User: What chemical problem does this site pose for a nanobody? The target is an HTH domain-containing protein from Fulvivirga, possibly just one domain of it.

Target sequence: MTNDEKRNLYLRLDRMIRMKYKGGASALANRLGVSRSTFFRCIEEMKSMGAPIYYNELSQRYCYEEEGSFAFGFIRDITLERRD

Starting nanobody: QVQLVESGGGLVQAGGSLRLSCAASGITLSDYNVGWYRQAPGKERELVAGINGKVPLTYYADSVKGRFTISRDNAKNTVYLQMNSLKPEDTAVYYCAAISTGPYYKDYWGQGTQVTVSS

Folding the sequences together gives this model.
């Protein structure tokens, strides 16, 4: 997988989390067009870059523990606020 | 004291180029993810480009892909944004941000540098 393909995979998974897509690993891997093993590797790589990803059993979806997004690493929403 | 200082902004004609610099003191930029953001009057601040501090991962907004290039020089503790094929729509104040990767570091912002692209 090229660096561009990895970047696109991160951005797509990030969007699914932010848009609150329902489903576990198999559902999201299928939507991404990757294997379950590739999906879990993507999750671990994003976590190593600061994304606070977890699976919420009640809402049955992947979530961030903090509001934010993934682009070139995890960016908290509070970082985007203008500082006085 | 931590300081991020942007430079390289100015007035340029459409189609022209500018190179922005973000020089840091008081922190080591390679410990941070660094983003360039811009804000035009009456608009929300938007992420333009970013570079990961540890791995070779970059990000570009769709509006600047192929025209802008982010890079860093760790020996100079500086991150650059090369802006080519500038358009009037690129007119904004450009901000550099050093973005924390963990709970014990805080984010830092520069004061901004104005880029004005005339038609």
């Amino acid at each position: 997988m090229t660096n561009d393909e990895k970047r696109n995979l991160y951005l797509r998974l990030d969007r699914m989390i932010r848009m609150k897509y329902k489903g576990g690993a198999s559902a999201l891997a299928n939507r991404l067009g990757v294997s379950r093993s590739t999906f879990f590797r993507c999750i671990e790589e994003m976590k190593s870059m600061g994304a606070p990803i977890y699976y919420n059993e009640l809402s049955q979806r992947y979530c961030y523990e903090e509001e934010g997004s993934f682009a070139f690493g995890f960016i908290r929403d509070i970082t985007l606020e203008r500082r006085d | 004291q931590v300081q991020l200082v942007e430079s390289g902004g100015g007035l340029v004609q459409a189609g022209g180029s500018l190179r922005l610099s973000c020089a840091a003191s008081g922190i080591t930029l390679s410990d941070y993810n660094v983003g360039w953001y811009r804000q035009a009057p009456g608009k929300e601040r938007e992420l333009v480009a970013g570079i990961n501090g540890k791995v070779p991962l970059t990000y570009y907004a769709d509006s600047v892909k192929g025209r802008f290039t982010i890079s860093r020089d760790n020996a100079k503790n500086t991150v650059y944004l090369q802006m080519n094929s500038l358009k009037p729509e690129d007119t904004a104040v450009y901000y550099c941000a050093a973005i924390s990767t963990g709970p014990y570091y805080k984010d830092y912002w520069g004061q901004g540098t104005q880029v004005t692209v005339s038609s």

Model: The site mixes greasy side chains, charged groups and strand backbone, so a binder must cover hydrophobic surface without leaving polar atoms unpartnered. Initially, binder Asn33, Leu47, Leu57, Tyr59 and Ile99 surround target Phe72, while binder Asn52 hydrogen-bonds to its backbone. Numbering is sequential along each chain, not by an antibody scheme.

Structures and binding changes alike are computed, from a model's assessment of each variant's interface, rather than measured. Each trial makes substitutions in the nanobody and is compared with the parent, the best design so far.

User: What happens with N52R and I99F?

Model: Predicted affinity falls sharply, and no reliable complex emerges. In the parent, CDR2's Asn52 bonds to the target backbone and CDR3's Ile99 rests against target Phe72 and Ile75. Both replacements are larger and may crowd this region.

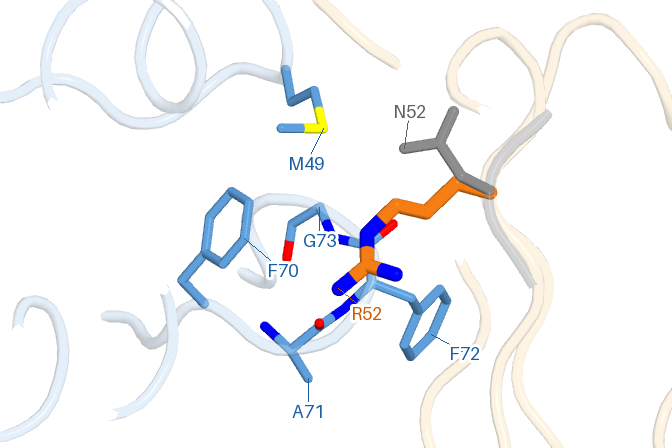
N52R on the parent's pose near target Met49 and Phe72, with the old side chain gray, the new one orange and target residues blue. Here and below, any dashes link polar atoms that lie close in one sampled model; the discussion ignores those that don't recur across predictions.

User: And G35D, N52E and P56S?

Model: These are predicted to weaken binding greatly, leaving the pose uncertain. Two acids arrive where the parent meets target Phe72, and burying charge beside that ring may be costly. Binder Pro56 only grazes target Asn3 in the parent.

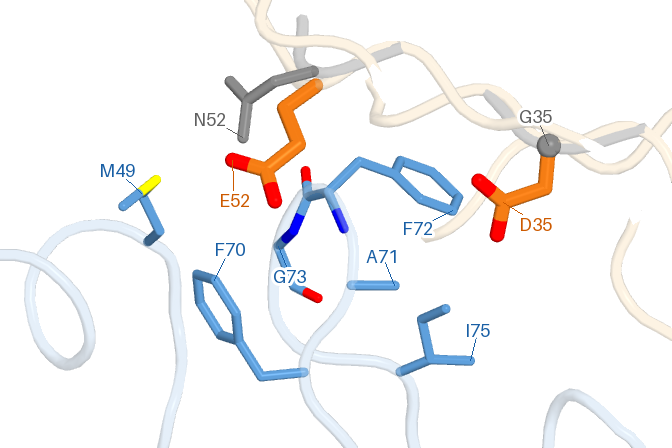
N52E and G35D on the parent's pose near target Phe72 and Ile75.

User: What about G53S with Y59N, both in CDR2?

Model: This variant is predicted to bind more tightly and becomes the parent. Binder Tyr59 lies against target Leu11, Ala71 and Phe72; Asn59 instead meets Arg7 and Ala71 and hydrogen-bonds to the Ala71 backbone. A short amide plausibly suits that exposed backbone. Position 53 makes no lasting contact either way, though it could influence loop shape.

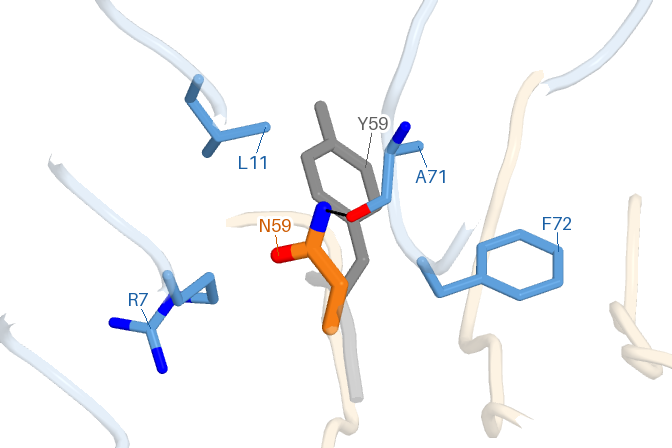
Y59N with target Arg7, Leu11, Ala71 and Phe72.

User: How do V55F and T101N fare?

Model: Predicted affinity rises, so both are carried forward. Binder Val55 only brushes target Met49, whereas Phe55 covers it and Glu45. In CDR3, Thr101 skims target Gly50, while Asn101 also reaches Met49. Better burial of this methionine may explain the pair's gain.

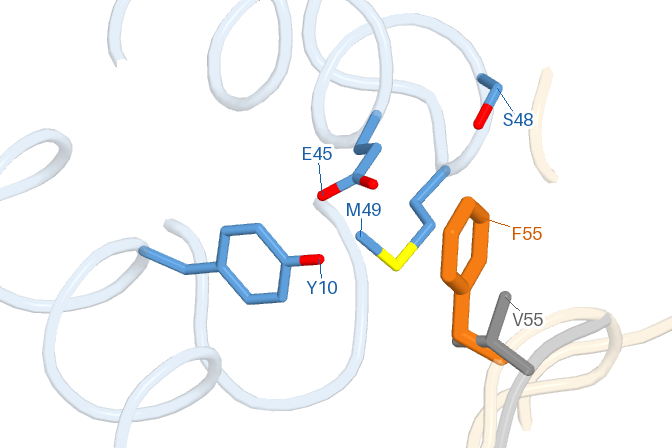
V55F with target Tyr10, Glu45, Ser48 and Met49.

User: Suppose the substitutions are L57F and N101Y?

Model: They are predicted to be very damaging. Like Leu57, binder Phe57 touches target Arg7, Tyr10, Met49, Phe70 and Phe72, and Tyr101 still meets Met49. Binder Pro56 leaves target Asn3, while framework Arg45 gains a bond to the target Arg82 backbone. These small shifts do not explain the loss.

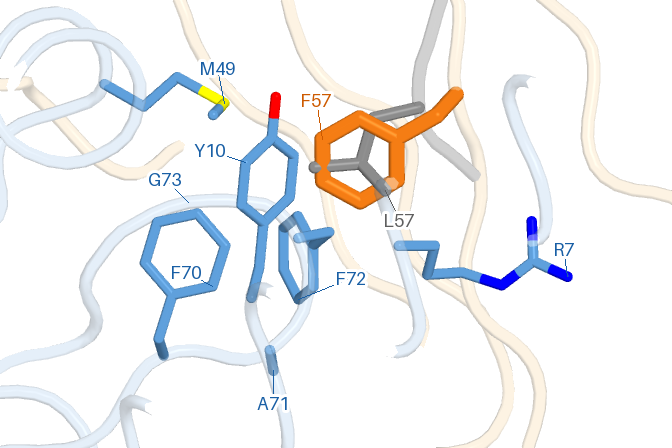
L57F among target Arg7, Tyr10, Met49, Phe70 and Phe72.

User: What do V34P and P103S do?

Model: Predicted binding weakens greatly. Position 34 in CDR1 remains marginal to target Phe72, and position 103 loses faint contact with target Glu66 and Arg76. Elsewhere, binder Ile99 leaves target Phe72 and binder Asn101 leaves target Met49. Proline lacks a backbone NH and restricts geometry, so adding one and removing another may reshape the binding surface.

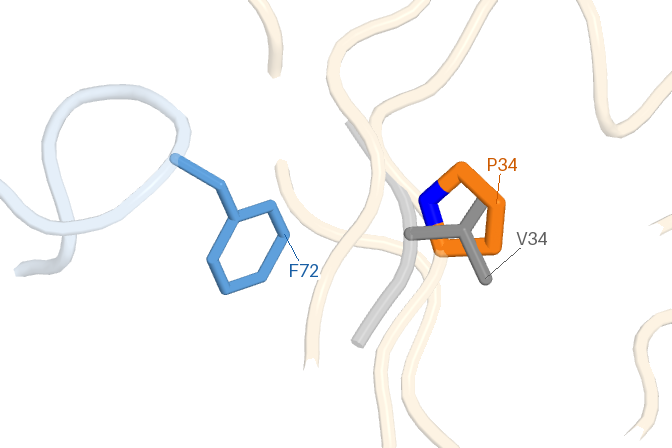
V34P beside target Phe72.

User: And P56Q, G102E and P103Y?

Model: The variant is predicted to bind far more weakly. None of the new side chains holds onto the target, and Pro56's contact with target Asn3 disappears. Despite new contacts from binder Asn52 and Lys54, Leu57 loses target Met49 and Phe70, and framework Trp109 loses its bond to the target Thr79 backbone. Altered loop shapes could be responsible.

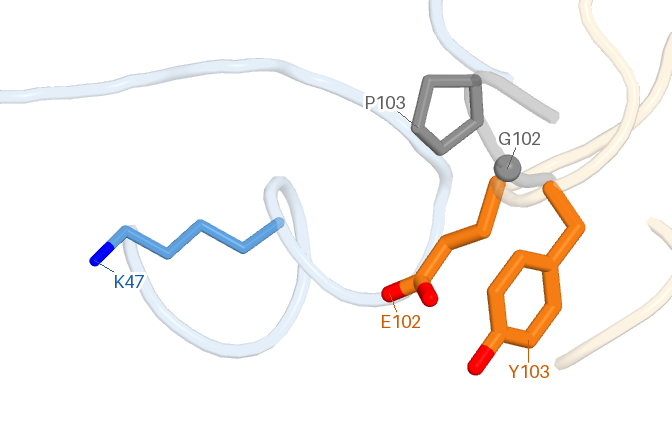
P103Y and G102E near target Lys47, with the parent laid onto the variant's pose.

User: What follows from G50F, N52V and N59E in CDR2?

Model: Predicted affinity drops steeply, with no dependable pose. The parent's asparagines bond to the backbone of target Phe72 and Ala71. Valine has no polar side chain, and charged glutamate cannot donate a hydrogen bond. A ring replacing binder Gly50 might also crowd target Phe72.

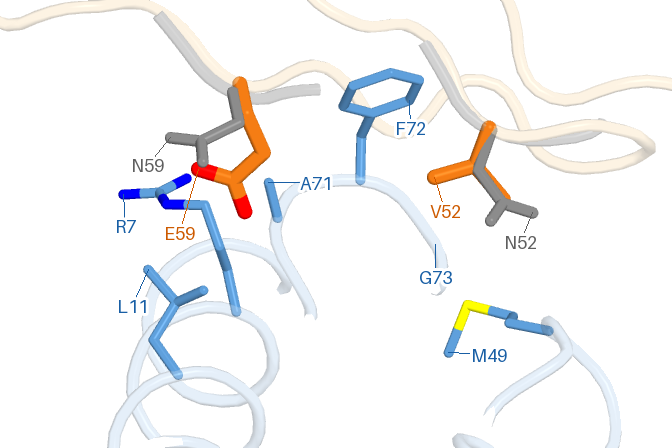
N59E and N52V on the parent's pose near target Arg7, Ala71 and Phe72.

User: How about N101M and D107L in CDR3?

Model: The pair is predicted to weaken binding greatly. Binder Met101 keeps contact with target Met49. Leu107 still touches target Thr79 but gives up Asp107's hydrogen bond to it and salt bridge with target Arg76. Binder Tyr105 gains contact with Arg76, but Ile99 leaves target Ile75 and Trp109's backbone bond is lost, suggesting that CDR3 sits differently.

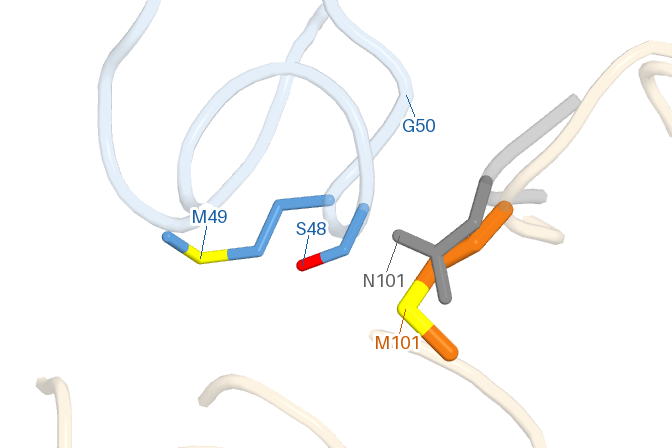
N101M with target Ser48, Met49 and Gly50.

User: What if N59Y and N101T restore two starting residues?

Model: Predicted affinity falls a long way. Binder Tyr59 touches target Ala71 and Phe72 without Asn59's backbone bond, and Thr101 retreats from target Met49. Binder Ile99 again loses target Ile75, and Trp109 its hydrogen bond. At least one of the two asparagines appears to matter.

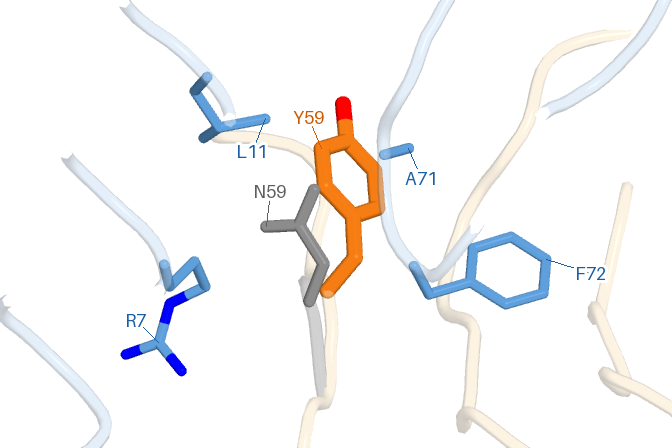
N59Y with target Arg7, Leu11, Ala71 and Phe72.

User: And N101G with D107E?

Model: These are predicted to weaken binding, though less drastically. Binder Gly101 trades contact with target Met49 for a backbone-to-backbone bond with target Gly50. Glu107 keeps the bond to target Thr79 but loses the Arg76 salt bridge, so retaining a charge need not retain its pairing. Binder Tyr105 engages Arg76 more fully, while Trp109's bond is lost.

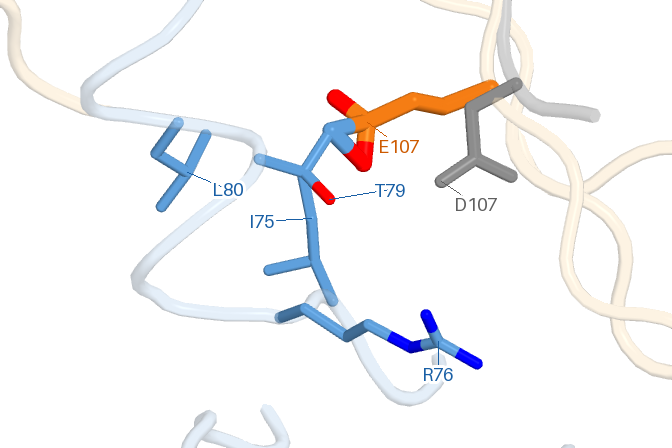
D107E with target Ile75, Arg76, Thr79 and Leu80.

User: What is the effect of L57D and T58I?

Model: They are predicted to be severely damaging, and the complex cannot be placed reliably. Binder Leu57 normally nestles among largely hydrophobic target side chains, where aspartate would probably pay heavily for shedding water. Binder Thr58 has only glancing contact with target Arg7 in the parent.

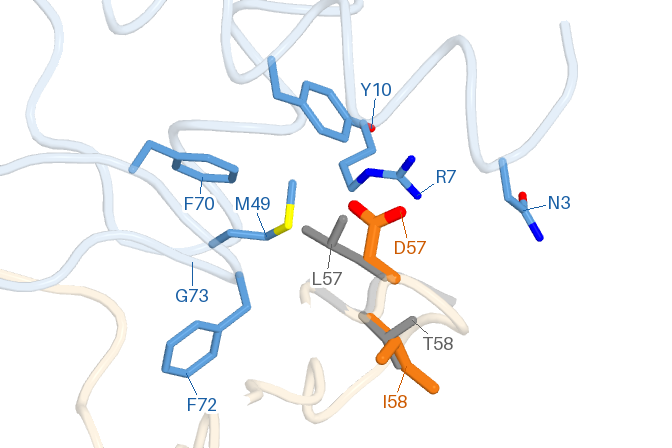
L57D and T58I on the parent's pose near target Arg7, Tyr10, Phe70 and Phe72.

User: And N52F, F55N and N101Y?

Model: Predicted binding is far weaker, again without a trustworthy pose. All three parent residues touch target Met49. The substitutions remove binder Asn52's hydrogen-bonding amide and Phe55's ring while adding bulk at 101, and any of these could be costly.

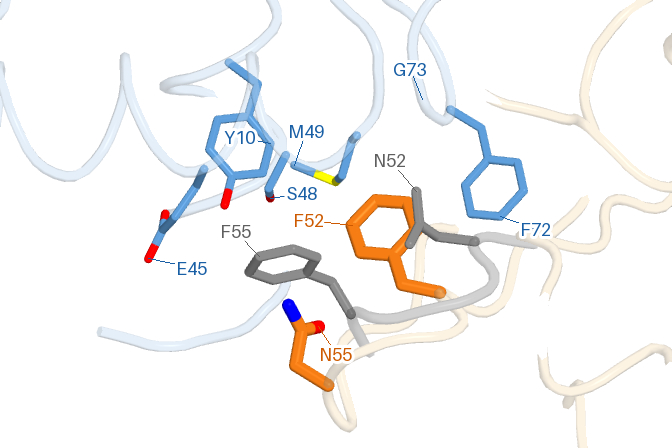
N52F and F55N with target Glu45, Met49 and Phe72.

User: What about V34P, I51P and F55V?

Model: Predicted affinity plunges, and the binding mode is unresolved. Binder Val34 and Ile51 hardly contact target Phe72, but prolines there could disrupt the nanobody's own strands. Valine at 55 also offers less cover for target Met49.

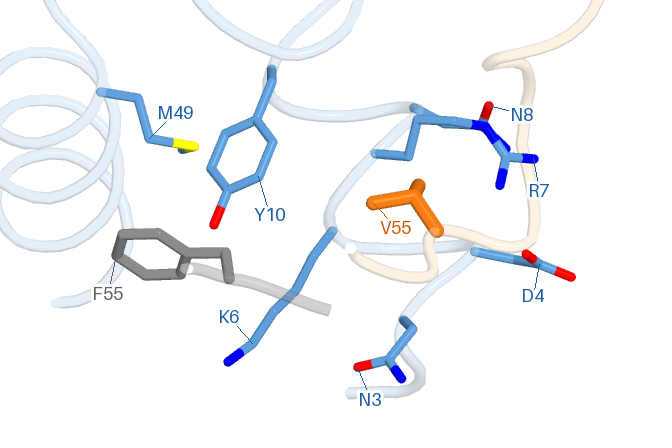
F55V on the parent's pose near target Arg7, Tyr10 and Met49.

User: How does G50F combine with L57F?

Model: The variant is predicted to bind much more weakly, with no convincing pose. Binder Gly50 and Leu57 both border target Phe72, and two added rings may leave it too little room.

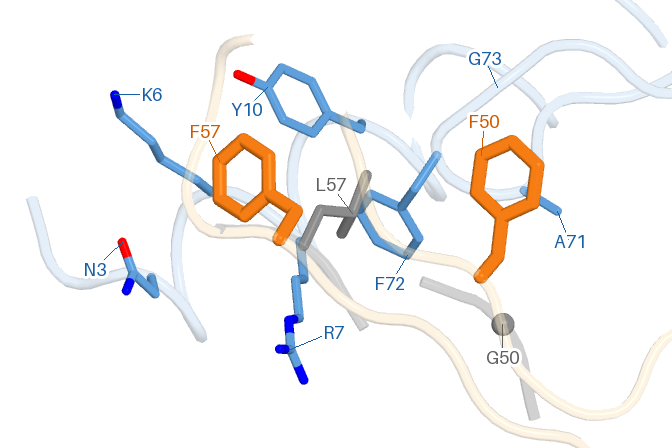
L57F and G50F with target Arg7, Tyr10 and Phe72.

User: And F55I, I99F and N101Y?

Model: Together they are predicted to weaken binding greatly. Binder Ile55 keeps target Met49 but swaps Glu45 for Tyr10, while Phe99 and Tyr101 keep their predecessors' partners. Although binder Tyr105 gains contact with target Arg76, Leu57 loses target Met49 and Phe70, and Trp109 its bond. The new shapes may unsettle their neighbors.

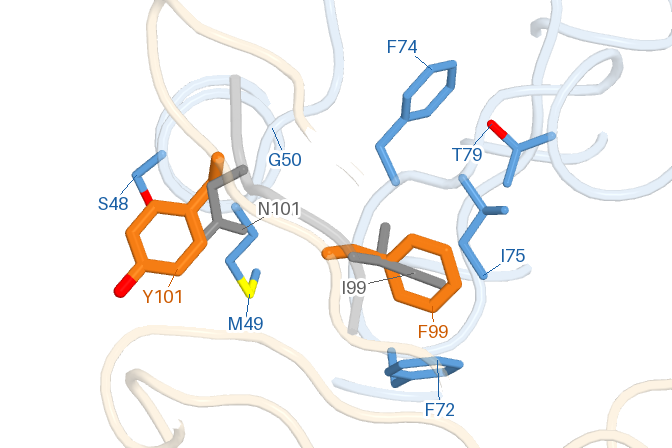
I99F and N101Y with target Met49, Phe72 and Ile75.

User: What happens with I99L and Y105M?

Model: Predicted affinity falls heavily. Binder Leu99 retains target Phe72 but misses Ile75, perhaps because it branches differently from isoleucine. Met105 makes no stable contact, whereas Tyr105's backbone bonds to target Arg76. Binder Trp109's bond disappears too.

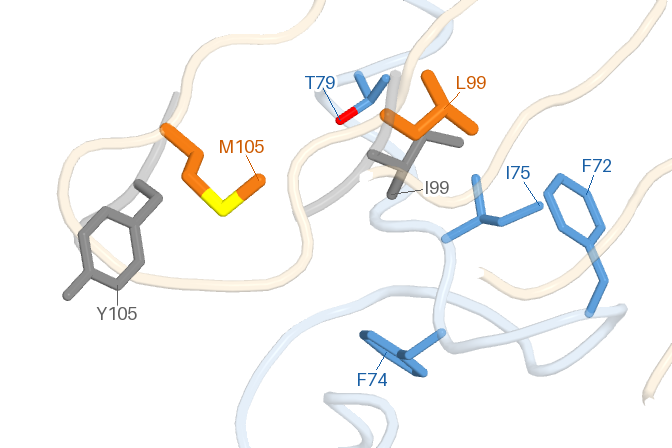
I99L and Y105M with target Phe72, Phe74, Ile75 and Thr79.

User: How about P103K, K106E and D107Y?

Model: This set is predicted to strengthen binding and becomes the parent. Binder Lys103 and Glu106 make no lasting target contact. Tyr107 rests on target Thr79, giving up Asp107's salt bridge and hydrogen bond. Meanwhile binder Tyr37 reaches target Phe72, Ile99 reaches target Thr79, and Tyr105 bonds to the target Arg76 backbone. Closer seating may outweigh the lost charge pair, though no single substitution can be credited.

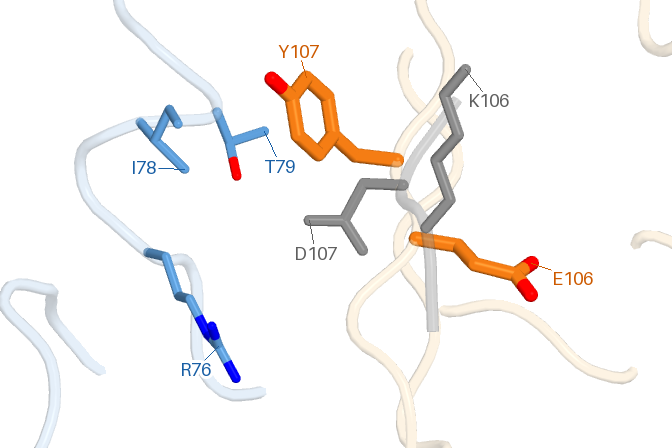
D107Y and K106E with target Arg76, Ile78 and Thr79.

User: And K54G, L57F and Y105W?

Model: They are predicted to be highly damaging. Position 54 loses a faint contact with target Ser48, and binder Phe57 keeps leucine's partners. Binder Trp105 lies against target Gly50, Phe74 and Arg76 but lacks Tyr105's hydrogen bonds to Thr79 and the Arg76 backbone. The larger ring may not compensate for them.

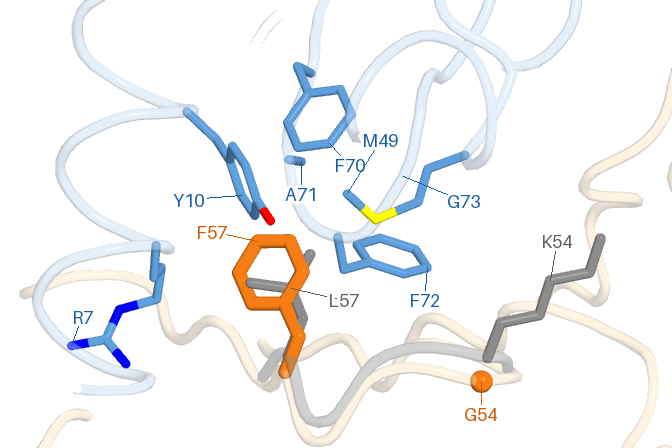
L57F and K54G with target Tyr10, Met49, Phe70 and Phe72.

User: Which design is best overall?

Model: It carries G53S, V55F, Y59N, T101N, P103K, K106E and D107Y. It is predicted to bind far more tightly than the start, with a confidently modelled interface.

Final sequence: QVQLVESGGGLVQAGGSLRLSCAASGITLSDYNVGWYRQAPGKERELVAGINSKFPLTNYADSVKGRFTISRDNAKNTVYLQMNSLKPEDTAVYYCAAISNGKYYEYYWGQGTQVTVSS

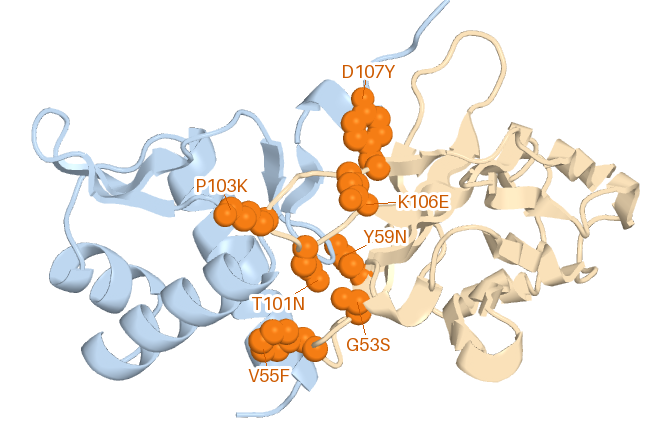
The final complex, with the target pale blue, the binder pale orange and side chains differing from the start as orange spheres.

User: What does this target want from a binder?

Model: The predictions favor a close hydrophobic fit around target Phe72, supplied by binder Leu57 and Ile99 alongside Asn33, Tyr37 and Leu47. They favor short amides at binder 52 and 59 for the target backbone at Phe72 and Ala71, and binder Phe55 and Asn101 over target Met49. Around target Arg76 and Thr79, they favor binder Tyr105 and Trp109 for packing and hydrogen bonding, with Tyr107 alongside; a salt bridge from 107 appears dispensable.

They disfavor charge or extra bulk at binder 50, 52, 57 or 99, wherever tried, and prolines at 34 or 51. Because every substitution comes with others, these preferences are inferences from combinations.